# Reshaping a nanobody against a fungal DUF6593 protein

A loop tyrosine stands out on the target, a DUF6593 domain-containing protein from Botryobasidium botryosum: three rings of the starting nanobody gather around it. Elsewhere, the nanobody's CDR3 pairs with a target strand, while CDR2 meets histidines and arginines. Nothing here is measured; every structure and outcome is a computed prediction.

Target sequence: MSPPQVANSLAFYLSPNSVRNTIITGSDVSYEIATPKEIFHSGDRVTTITRVERNGEKRVVGEYVWPALKKSRVRVLLADGDALGAWVPTNDFLLRRGGILLSTSRSFSGANGVQYKWSIKGFVGQHLTLTYDSNESAQGPYALAVFHLPRRNIGLQEVRGAYLEVSPTVQSDLDVIIVTFLLVERERRDRERGANAAA

Starting nanobody: EVQLLESGGGLVQPGGSLRLSCAASGRTSGIFAMAWFRQAPGKERELVSEIYDDGSINYADSVKGRFTISRDNSKNTLYLQMNSLKPEDTAVYYCNARALRGYRIIHYWGQGTLVTVSS

Co-folded model of the target and the binder:
């Protein structure tokens, strides 16, 4: 008798390992993440997240701005799929959760009021992990998504690129999961850069 | 195509220790994480501890400080050292391996080994 109740997960590869300019590729759908390099216009640079279907059809599913001296803002595709919603401060979209010093947890809502939480797991804090944002300890046997950094062998040759592991049970919220992943991972990378500079 | 064989379960008194082993064989390429899960009677299966190919380790809060996961890559063997065992640790413990196969991640499971903690 087989014990597993967890469906096999899906892998989405980042190439390159970036959250600002990259392609996140899955078997049936991909996401193009683009941030213009040019600064000739006076406005904030907008990062655009575009879902690409297998047949090549494209749809913008989210946008964010991450200014150096102002609060970041985000907007996502509305539930009906026709247009992006209004810009909101990122901290109103991704709510702080958990303790003060060690917590980088952020929660957000998906379809039908489903609550999700991104957090970092592991002794070395390596894996950004998505779970349901329920009461106490994790209820299910697995994370809903896990981010994996590139792996290298002894010679530092990359043997595996960065990828996001995603449960099939959350496919209806995949777009917002990708958008929030990018925001939380960028926040994590900025925090690490700031910690290194202050040391 | 990946076979996992657990061993080391048994009956132990509260406060005692056990060491579980899980030998992996077959098509082990692509395995990026191994883990121990447990399932007590009448309860859902829960993650106990996991170790990733980059060395990252996670523990359930209920076992932190008492259990230690480790892996011997030369033997393709996963271990769980369980110390200060409590009756609530009584469960069937399952070895798990996750392998990256293209755009899919496949879970492999062992048959389980019973751990009983009883006075």
């Amino acid at each position: 008798m087989s014990p597993p109740q967890v469906a096999n997960s899906l892998a989405f590869y980042l190439s390159p390992n970036s959250v600002r300019n990259t392609i996140i590729t899955g078997s049936d759908v991909s996401y193009e993440i683009a941030t213009p390099k040019e600064i000739f216009h006076s406005g904030d640079r907008v990062t655009t997240i575009t879902r690409v279907e297998r047949n090549g059809e494209k749809r913008v599913v989210g946008e964010y701005v991450w200014p150096a001296l102002k609060k970041s803002r985000v907007r996502v595709l509305l539930a009906d799929g026709d247009a992006l919603g209004a810009w909101v401060p990122t901290n109103d979209f991704l709510l702080r959760r958990g303790g003060i010093l060690l917590s980088t947890s952020r929660s957000f809502s998906g379809a039908n009021g489903v609550q999700y939480k991104w957090s970092i797991k592991g002794f070395v804090g390596q894996h950004l992990t998505l779970t349901y944002d329920s009461n106490e300890s994790a209820q299910g046997p697995y994370a809903l998504a896990v981010f994996h950094l590139p792996r290298r062998n002894i010679g530092l040759q990359e043997v595996r690129g960065a990828y996001l592991e995603v449960s099939p049970t959350v496919q209806s919220d995949l777009d917002v999961i990708i958008v929030t992943f990018l925001l939380v991972e960028r926040e994590r990378r900025d925090r690490e850069r700031g910690a290194n500079a202050a040391a | 195509e990946v076979q996992l064989l657990e061993s080391g379960g048994g009956l132990v008194q509260p406060g005692g220790s056990l060491r579980l082993s899980c030998a992996a064989s077959g098509r082990t390429s692509g395995i990026f994480a191994m883990a121990w899960f447990r399932q007590a009677p009448g309860k859902e299966r829960e993650l106990v501890s996991e170790i990733y190919d980059d060395g990252s380790i996670n523990y359930a809060d209920s076992v932190k400080g008492r259990f230690t996961i480790s892996r011997d890559n030369s033997k393709n063997t996963l271990y769980l050292q369980m110390n200060s065992l409590k009756p609530e640790d009584t469960a069937v413990y399952y070895c798990n391996a996750r392998a990256l196969r293209g755009y899919r991640i496949i879970h492999y499971w062992g048959q389980g080994t019973l751990v009983t903690v009883s006075s």

Numbering is sequential along each chain, not by an antibody scheme. Each candidate mutates the current lead, the best nanobody so far.

## 1. R104→Y and I105→P

In CDR3, R104 rests against target L10. I105 shares a backbone hydrogen bond with target S9 and contacts S9, A11 and E165. The pair is predicted to be strongly affinity-reducing, and no reliable pose emerges. Proline lacks an amide hydrogen and may disrupt strand pairing, though either mutation could be responsible.

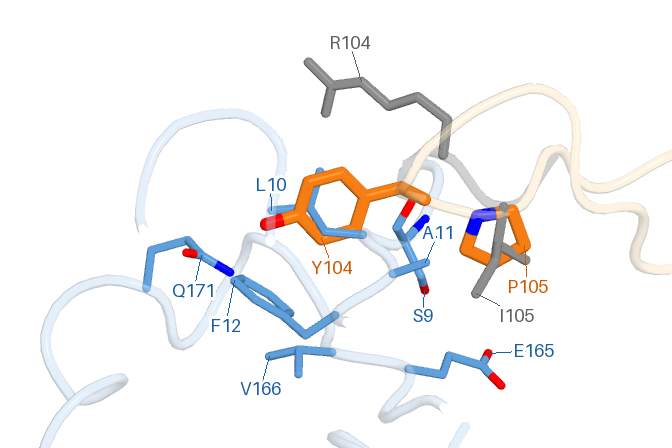
R104→Y and I105→P overlaid on the lead's pose near target S9, L10 and A11, with old side chains gray, new ones orange and target residues blue. Throughout, dashed lines are the polar contacts of just the one model drawn; a bond that most other predictions lack is treated as absent in the text.

## 2. I105→L

This time only I105, against target S9, A11 and E165, changes. With leucine, predicted affinity falls steeply, and the nanobody cannot be placed with confidence. Isoleucine's β-branched shape, which favors extended backbones, may matter more than hydrophobicity alone.

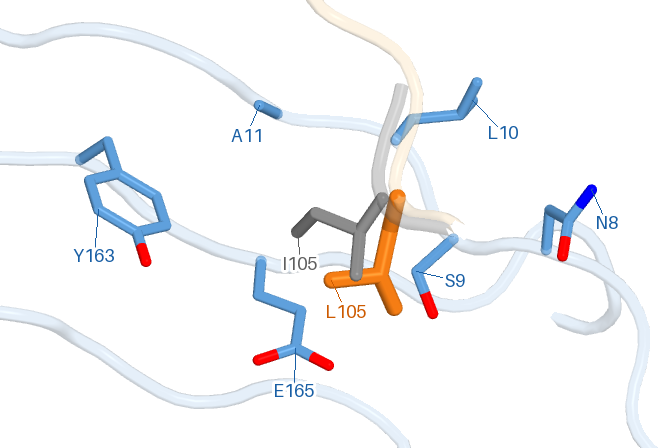
I105→L overlaid on the lead's pose near target S9, A11 and E165.

## 3. D53→P

CDR2's D53 forms salt bridges with target R151 and R160, and a backbone hydrogen bond to R151. The mutant's modelled binding is greatly diminished, and its pose is uncertain. Proline removes the charge and constrains the backbone, and both plausibly hurt.

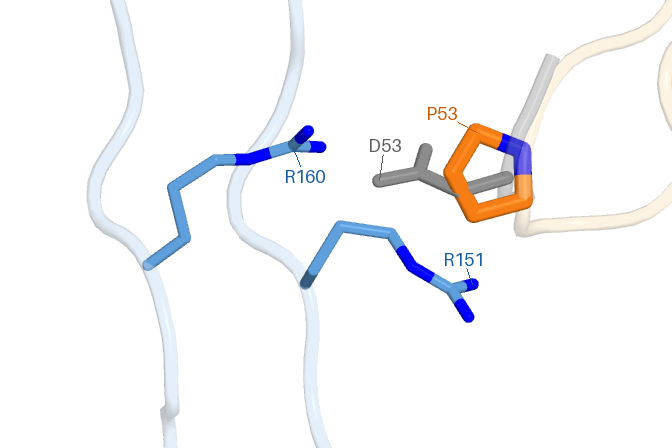
D53→P overlaid on the lead's pose near target R151 and R160.

## 4. H107→D

H107 in CDR3 lies against target Y142 and hydrogen-bonds to it, while its backbone bonds to target N8. The variant is predicted to be a far worse binder than the current lead. No dependable pose results; aspartate probably cannot replace the ring's packing.

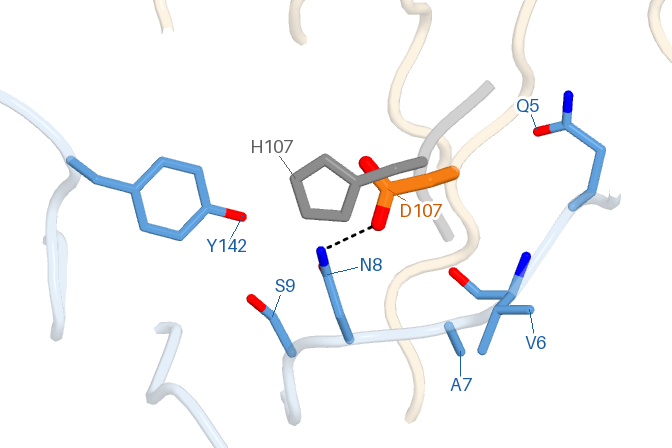
H107→D with target N8, S9 and Y142.

## 5. I106→V

CDR3's I106 leans on target N8. Here valine lowers computed binding. One carbon shorter, it keeps no consistent target contact, which suggests that reaching N8 is useful.

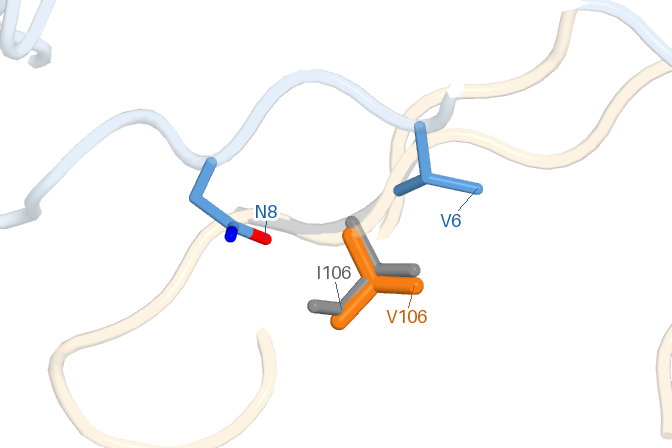
I106→V with target V6 and N8.

## 6. Y59→W

Y59 in CDR2 has no lasting contact with the target. Tryptophan is predicted to be roughly affinity-neutral. Its larger ring reaches target F123, and binder H107 picks up target V6, but added contacts need not mean added affinity. The starting design remains the current lead.

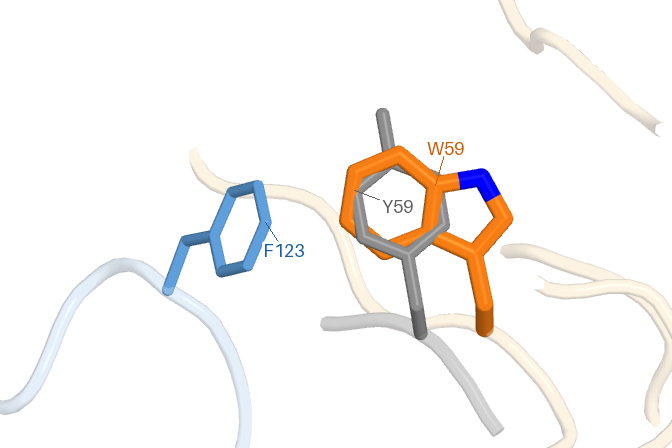
Y59→W with target F123.

## 7. N96→S

At the base of CDR3, N96 only grazes target Y142. With serine, predicted affinity rises, and this candidate becomes the current lead. S96 itself holds no steady target contact, but binder H107 gains a hydrogen bond to target S9. The benefit may be indirect, with a smaller side chain letting the loop settle.

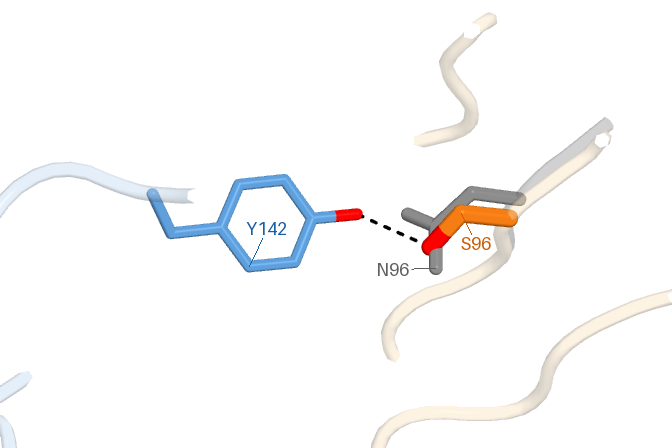
N96→S with target Y142.

## 8. F32→Y

CDR1's F32 sits against target H148 and E165. Modelled binding is sharply diminished in the mutant. Tyrosine keeps the H148 contact and hydrogen-bonds to E165, but binder H107 loses its bond to target S9. Accommodating the hydroxyl may cost more than its new bond repays.

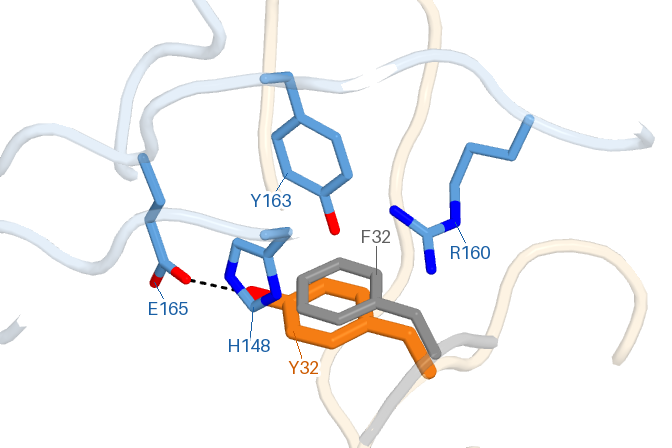
F32→Y with target H148 and E165.

## 9. G102→E and I106→R

In CDR3, the G102 backbone hydrogen-bonds to target Y13, and I106 contacts target N8. This variant is expected to bind far worse than the current lead, and it has no trustworthy pose. The turn may need glycine's flexibility, but the arginine's effect cannot be separated out.

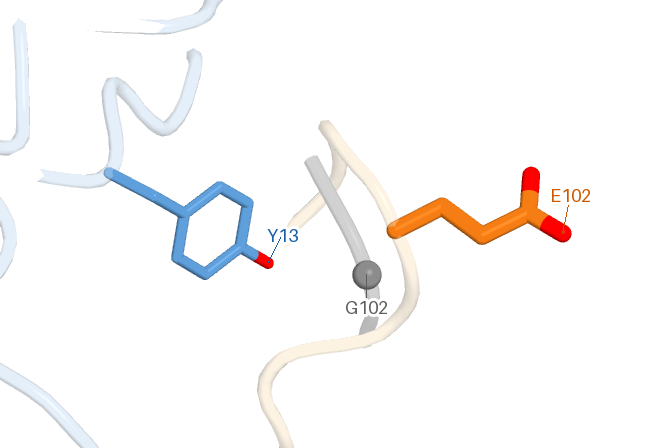
G102→E with target Y13.

## 10. D54→Q

D54 in CDR2 hydrogen-bonds to target H127 and touches target R151. Here glutamine lowers predicted binding. It merely brushes target R151 and R160, while binder F32 loses target E165 and binder H107 loses its bond to target S9. Giving up H127 without a substitute is a likely cause.

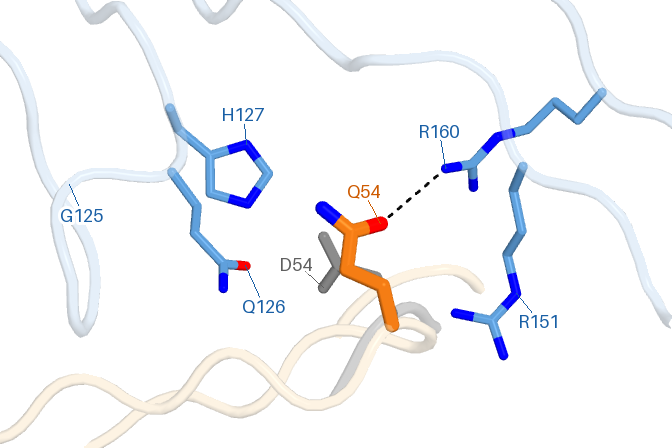
D54→Q with target H127, R151 and R160.

## 11. S56→V and I106→D

CDR2's S56 touches target G125 and hydrogen-bonds to its backbone; CDR3's I106 rests on target N8. The pair is predicted to be affinity-enhancing, and both join N96→S in the current lead.

V56 spreads across target G125, Q126 and H127, whereas D106 hardly reaches N8. Binder N58 gains a hydrogen bond to the target G122 backbone, although binder R98 and H107 stop packing against target Y142. Valine's broader packing could explain the gain, but neither mutation is tested alone.

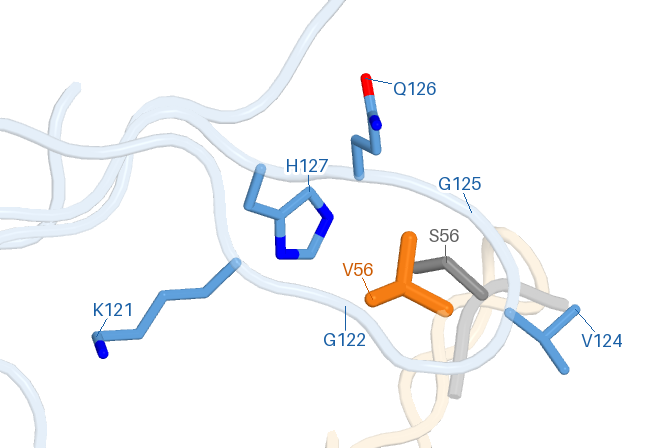
S56→V with target G125, Q126 and H127.

## 12. Y103→W

Y103 in CDR3 pairs its backbone with target A11 and nestles against target Y13, T25, G26 and S27. With tryptophan, computed affinity falls a long way. The same contacts persist, so they do not explain the loss. The pose shifts, however, perhaps to make room for the larger ring.

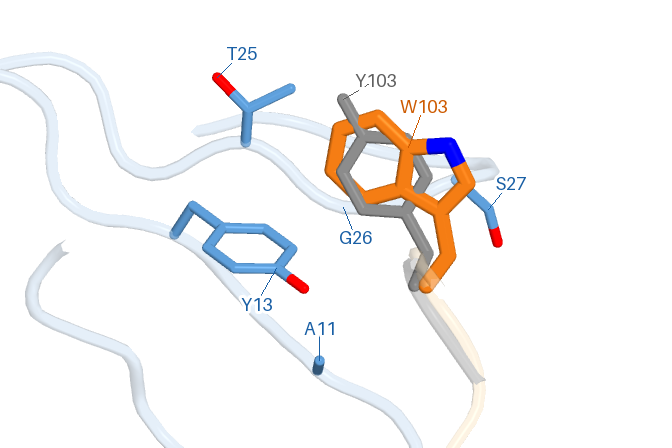
Y103→W with target A11, Y13, T25, G26 and S27.

## 13. Y52→S and G55→R

In CDR2, Y52 covers target H127 and H148, and G55 skims target V124. The double mutant's predicted binding is much diminished. Neither new residue keeps a target contact. Binder V56 loses target Q126 and H127, and binder F32 loses target E165, though binder R45 gains target P3. Removing the ring may undermine its neighbors, as may replacing the flexible glycine.

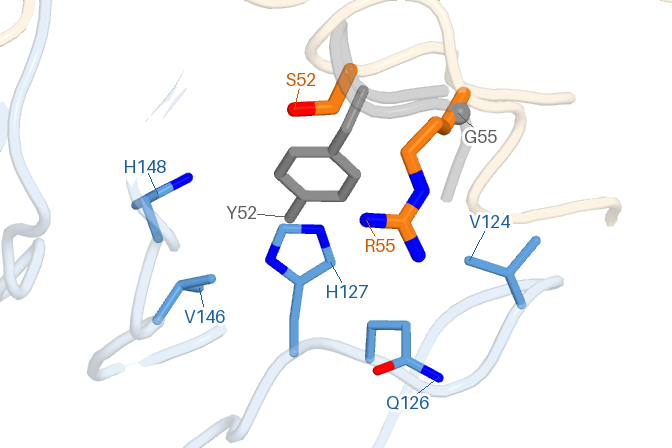
Y52→S and G55→R with target V124, H127 and H148.

## 14. Y103→R and R104→N

Binder Y103 occupies the patch around target Y13 and T25, while R104 lightly touches target N8 and S9. The variant is modelled as a far worse binder than the current lead, with no convincing pose. Flexible, charged arginine may be a poor substitute for a flat ring, though R104→N could contribute.

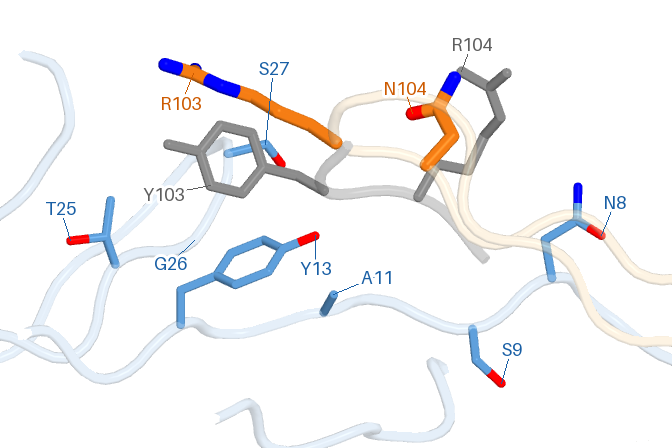
Y103→R and R104→N overlaid on the lead's pose near target N8, S9, Y13 and T25.

## 15. F32→W and I57→L

Binder F32 contacts target H148 and E165. CDR2's I57 makes backbone hydrogen bonds with target F123 and V124 and lies against V124. Here the pair lowers predicted binding severely.

L57 preserves isoleucine's contacts, but W32 trades both of its partners for target Y163. Binder V56 loses target Q126, while binder H107 regains target Y142. The bulky tryptophan is the likelier cause, although it is not isolated.

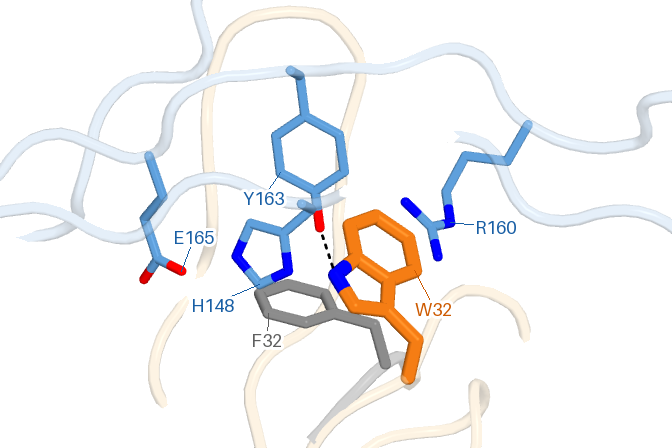
F32→W with target H148, Y163 and E165.

## 16. V56→P and D106→K

Binder V56 spans target G125, Q126 and H127, and D106 just reaches target N8. The combination is computed to be strongly affinity-reducing. P56 retains only H127, and K106 remains marginal at N8. Binder I57 loses its backbone bond with target V124, and binder R45 and Y59 lose target P4 and F123, respectively. Proline may distort CDR2, but the charge reversal could also matter.

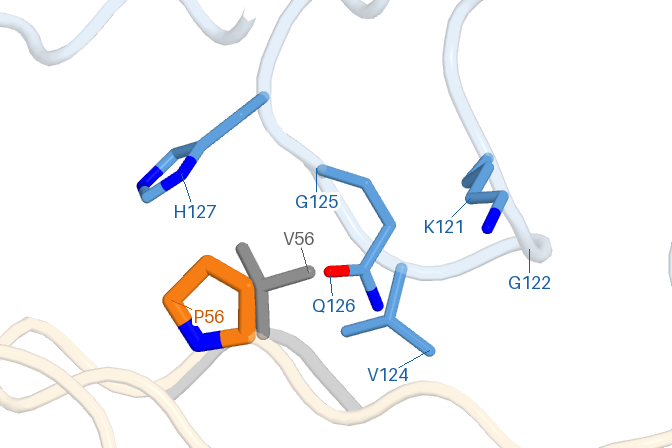
V56→P with target V124, G125, Q126 and H127.

## 17. F32→V and D54→F

Binder F32 rests on target H148 and E165, and D54 hydrogen-bonds to target H127. With both mutations, predicted affinity rises, and both enter the current lead.

F54 lies across target H127, H148 and L149, while V32 only skirts target H148, R160 and Y163. Binder Y52 and R98 add packing against target V146 and E165, respectively, and binder N58 bonds to H127. Binder R45 loses target P4, V56 loses target G125, and I57 loses its backbone bond with target F123. Shrinking one residue may let the other's new ring reach H148, so the two may cooperate.

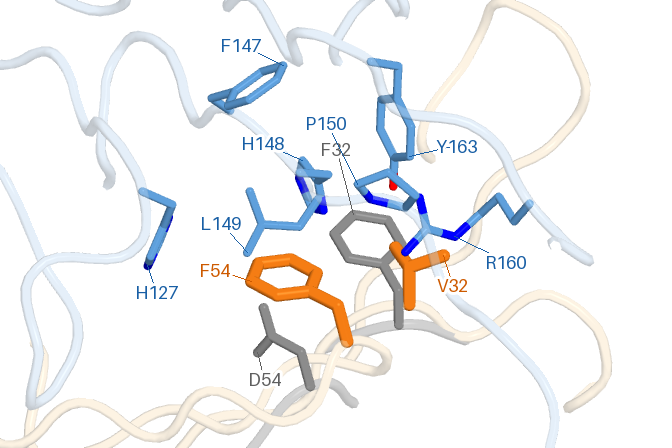
F32→V and D54→F with target H127, H148, L149 and Y163.

## 18. Y52→K and Y103→I

Binder Y52 now contacts target H127, V146 and H148, while Y103 still pairs with target A11 and covers the Y13 patch. This mutant's expected binding is heavily diminished, and no reliable pose is found. Losing aromatic packing in two loops is a plausible reason, with each mutation's share unknown.

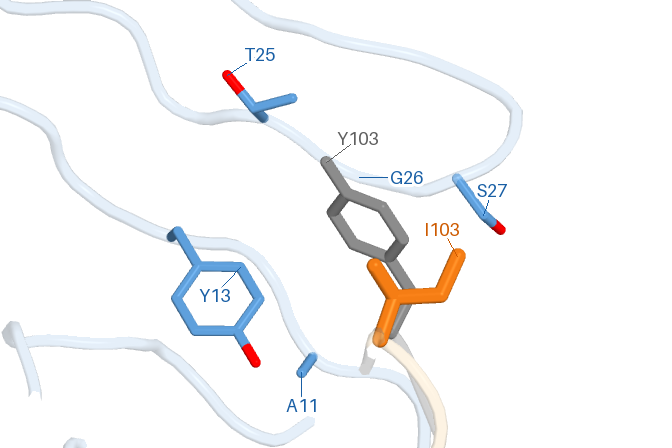
Y103→I overlaid on the lead's pose near target A11, Y13 and T25.

## The final design

Candidate 17 is the overall best, carrying F32→V, D54→F, S56→V, N96→S and I106→D. It is predicted to bind far better than the starting nanobody, with a confidently modelled interface.

Final sequence: EVQLLESGGGLVQPGGSLRLSCAASGRTSGIVAMAWFRQAPGKERELVSEIYDFGVINYADSVKGRFTISRDNSKNTLYLQMNSLKPEDTAVYYCSARALRGYRIDHYWGQGTLVTVSS

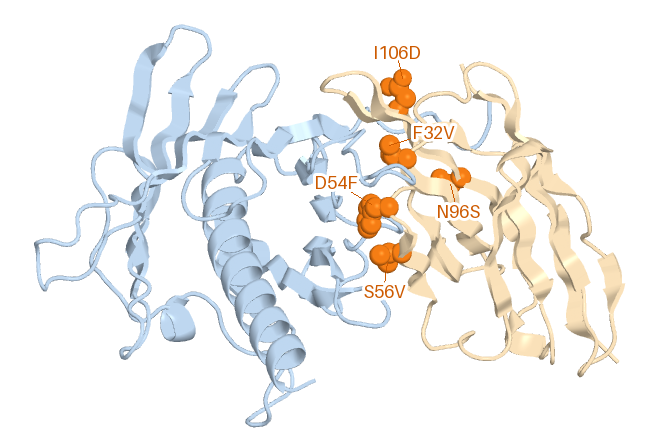
The final complex, with the target pale blue, the nanobody pale orange and the mutated side chains as orange spheres.

## What this target wants from a binder

The predictions favor a CDR3 whose backbone pairs with target S9 and A11, using isoleucine at binder position 105 and tyrosine at 103. Binder H107 joins framework F37 and W109 around target Y142, and a small serine suits nearby position 96. Salt bridges link binder R98 to target E165 and binder D53 to target R160.

Around target H127 and H148, they favor aromatic and hydrophobic packing from binder Y52, F54 and V56. F54 is supported only together with the smaller V32, and V56 only with D106, which hydrogen-bonds to target N8 in the final model.

The predictions argue against larger rings at binder positions 32 and 103, leucine at 105 and aspartate at 107. Every candidate that introduces a proline or replaces Y52, G102 or Y103 also fares poorly, although most of these carry a second mutation.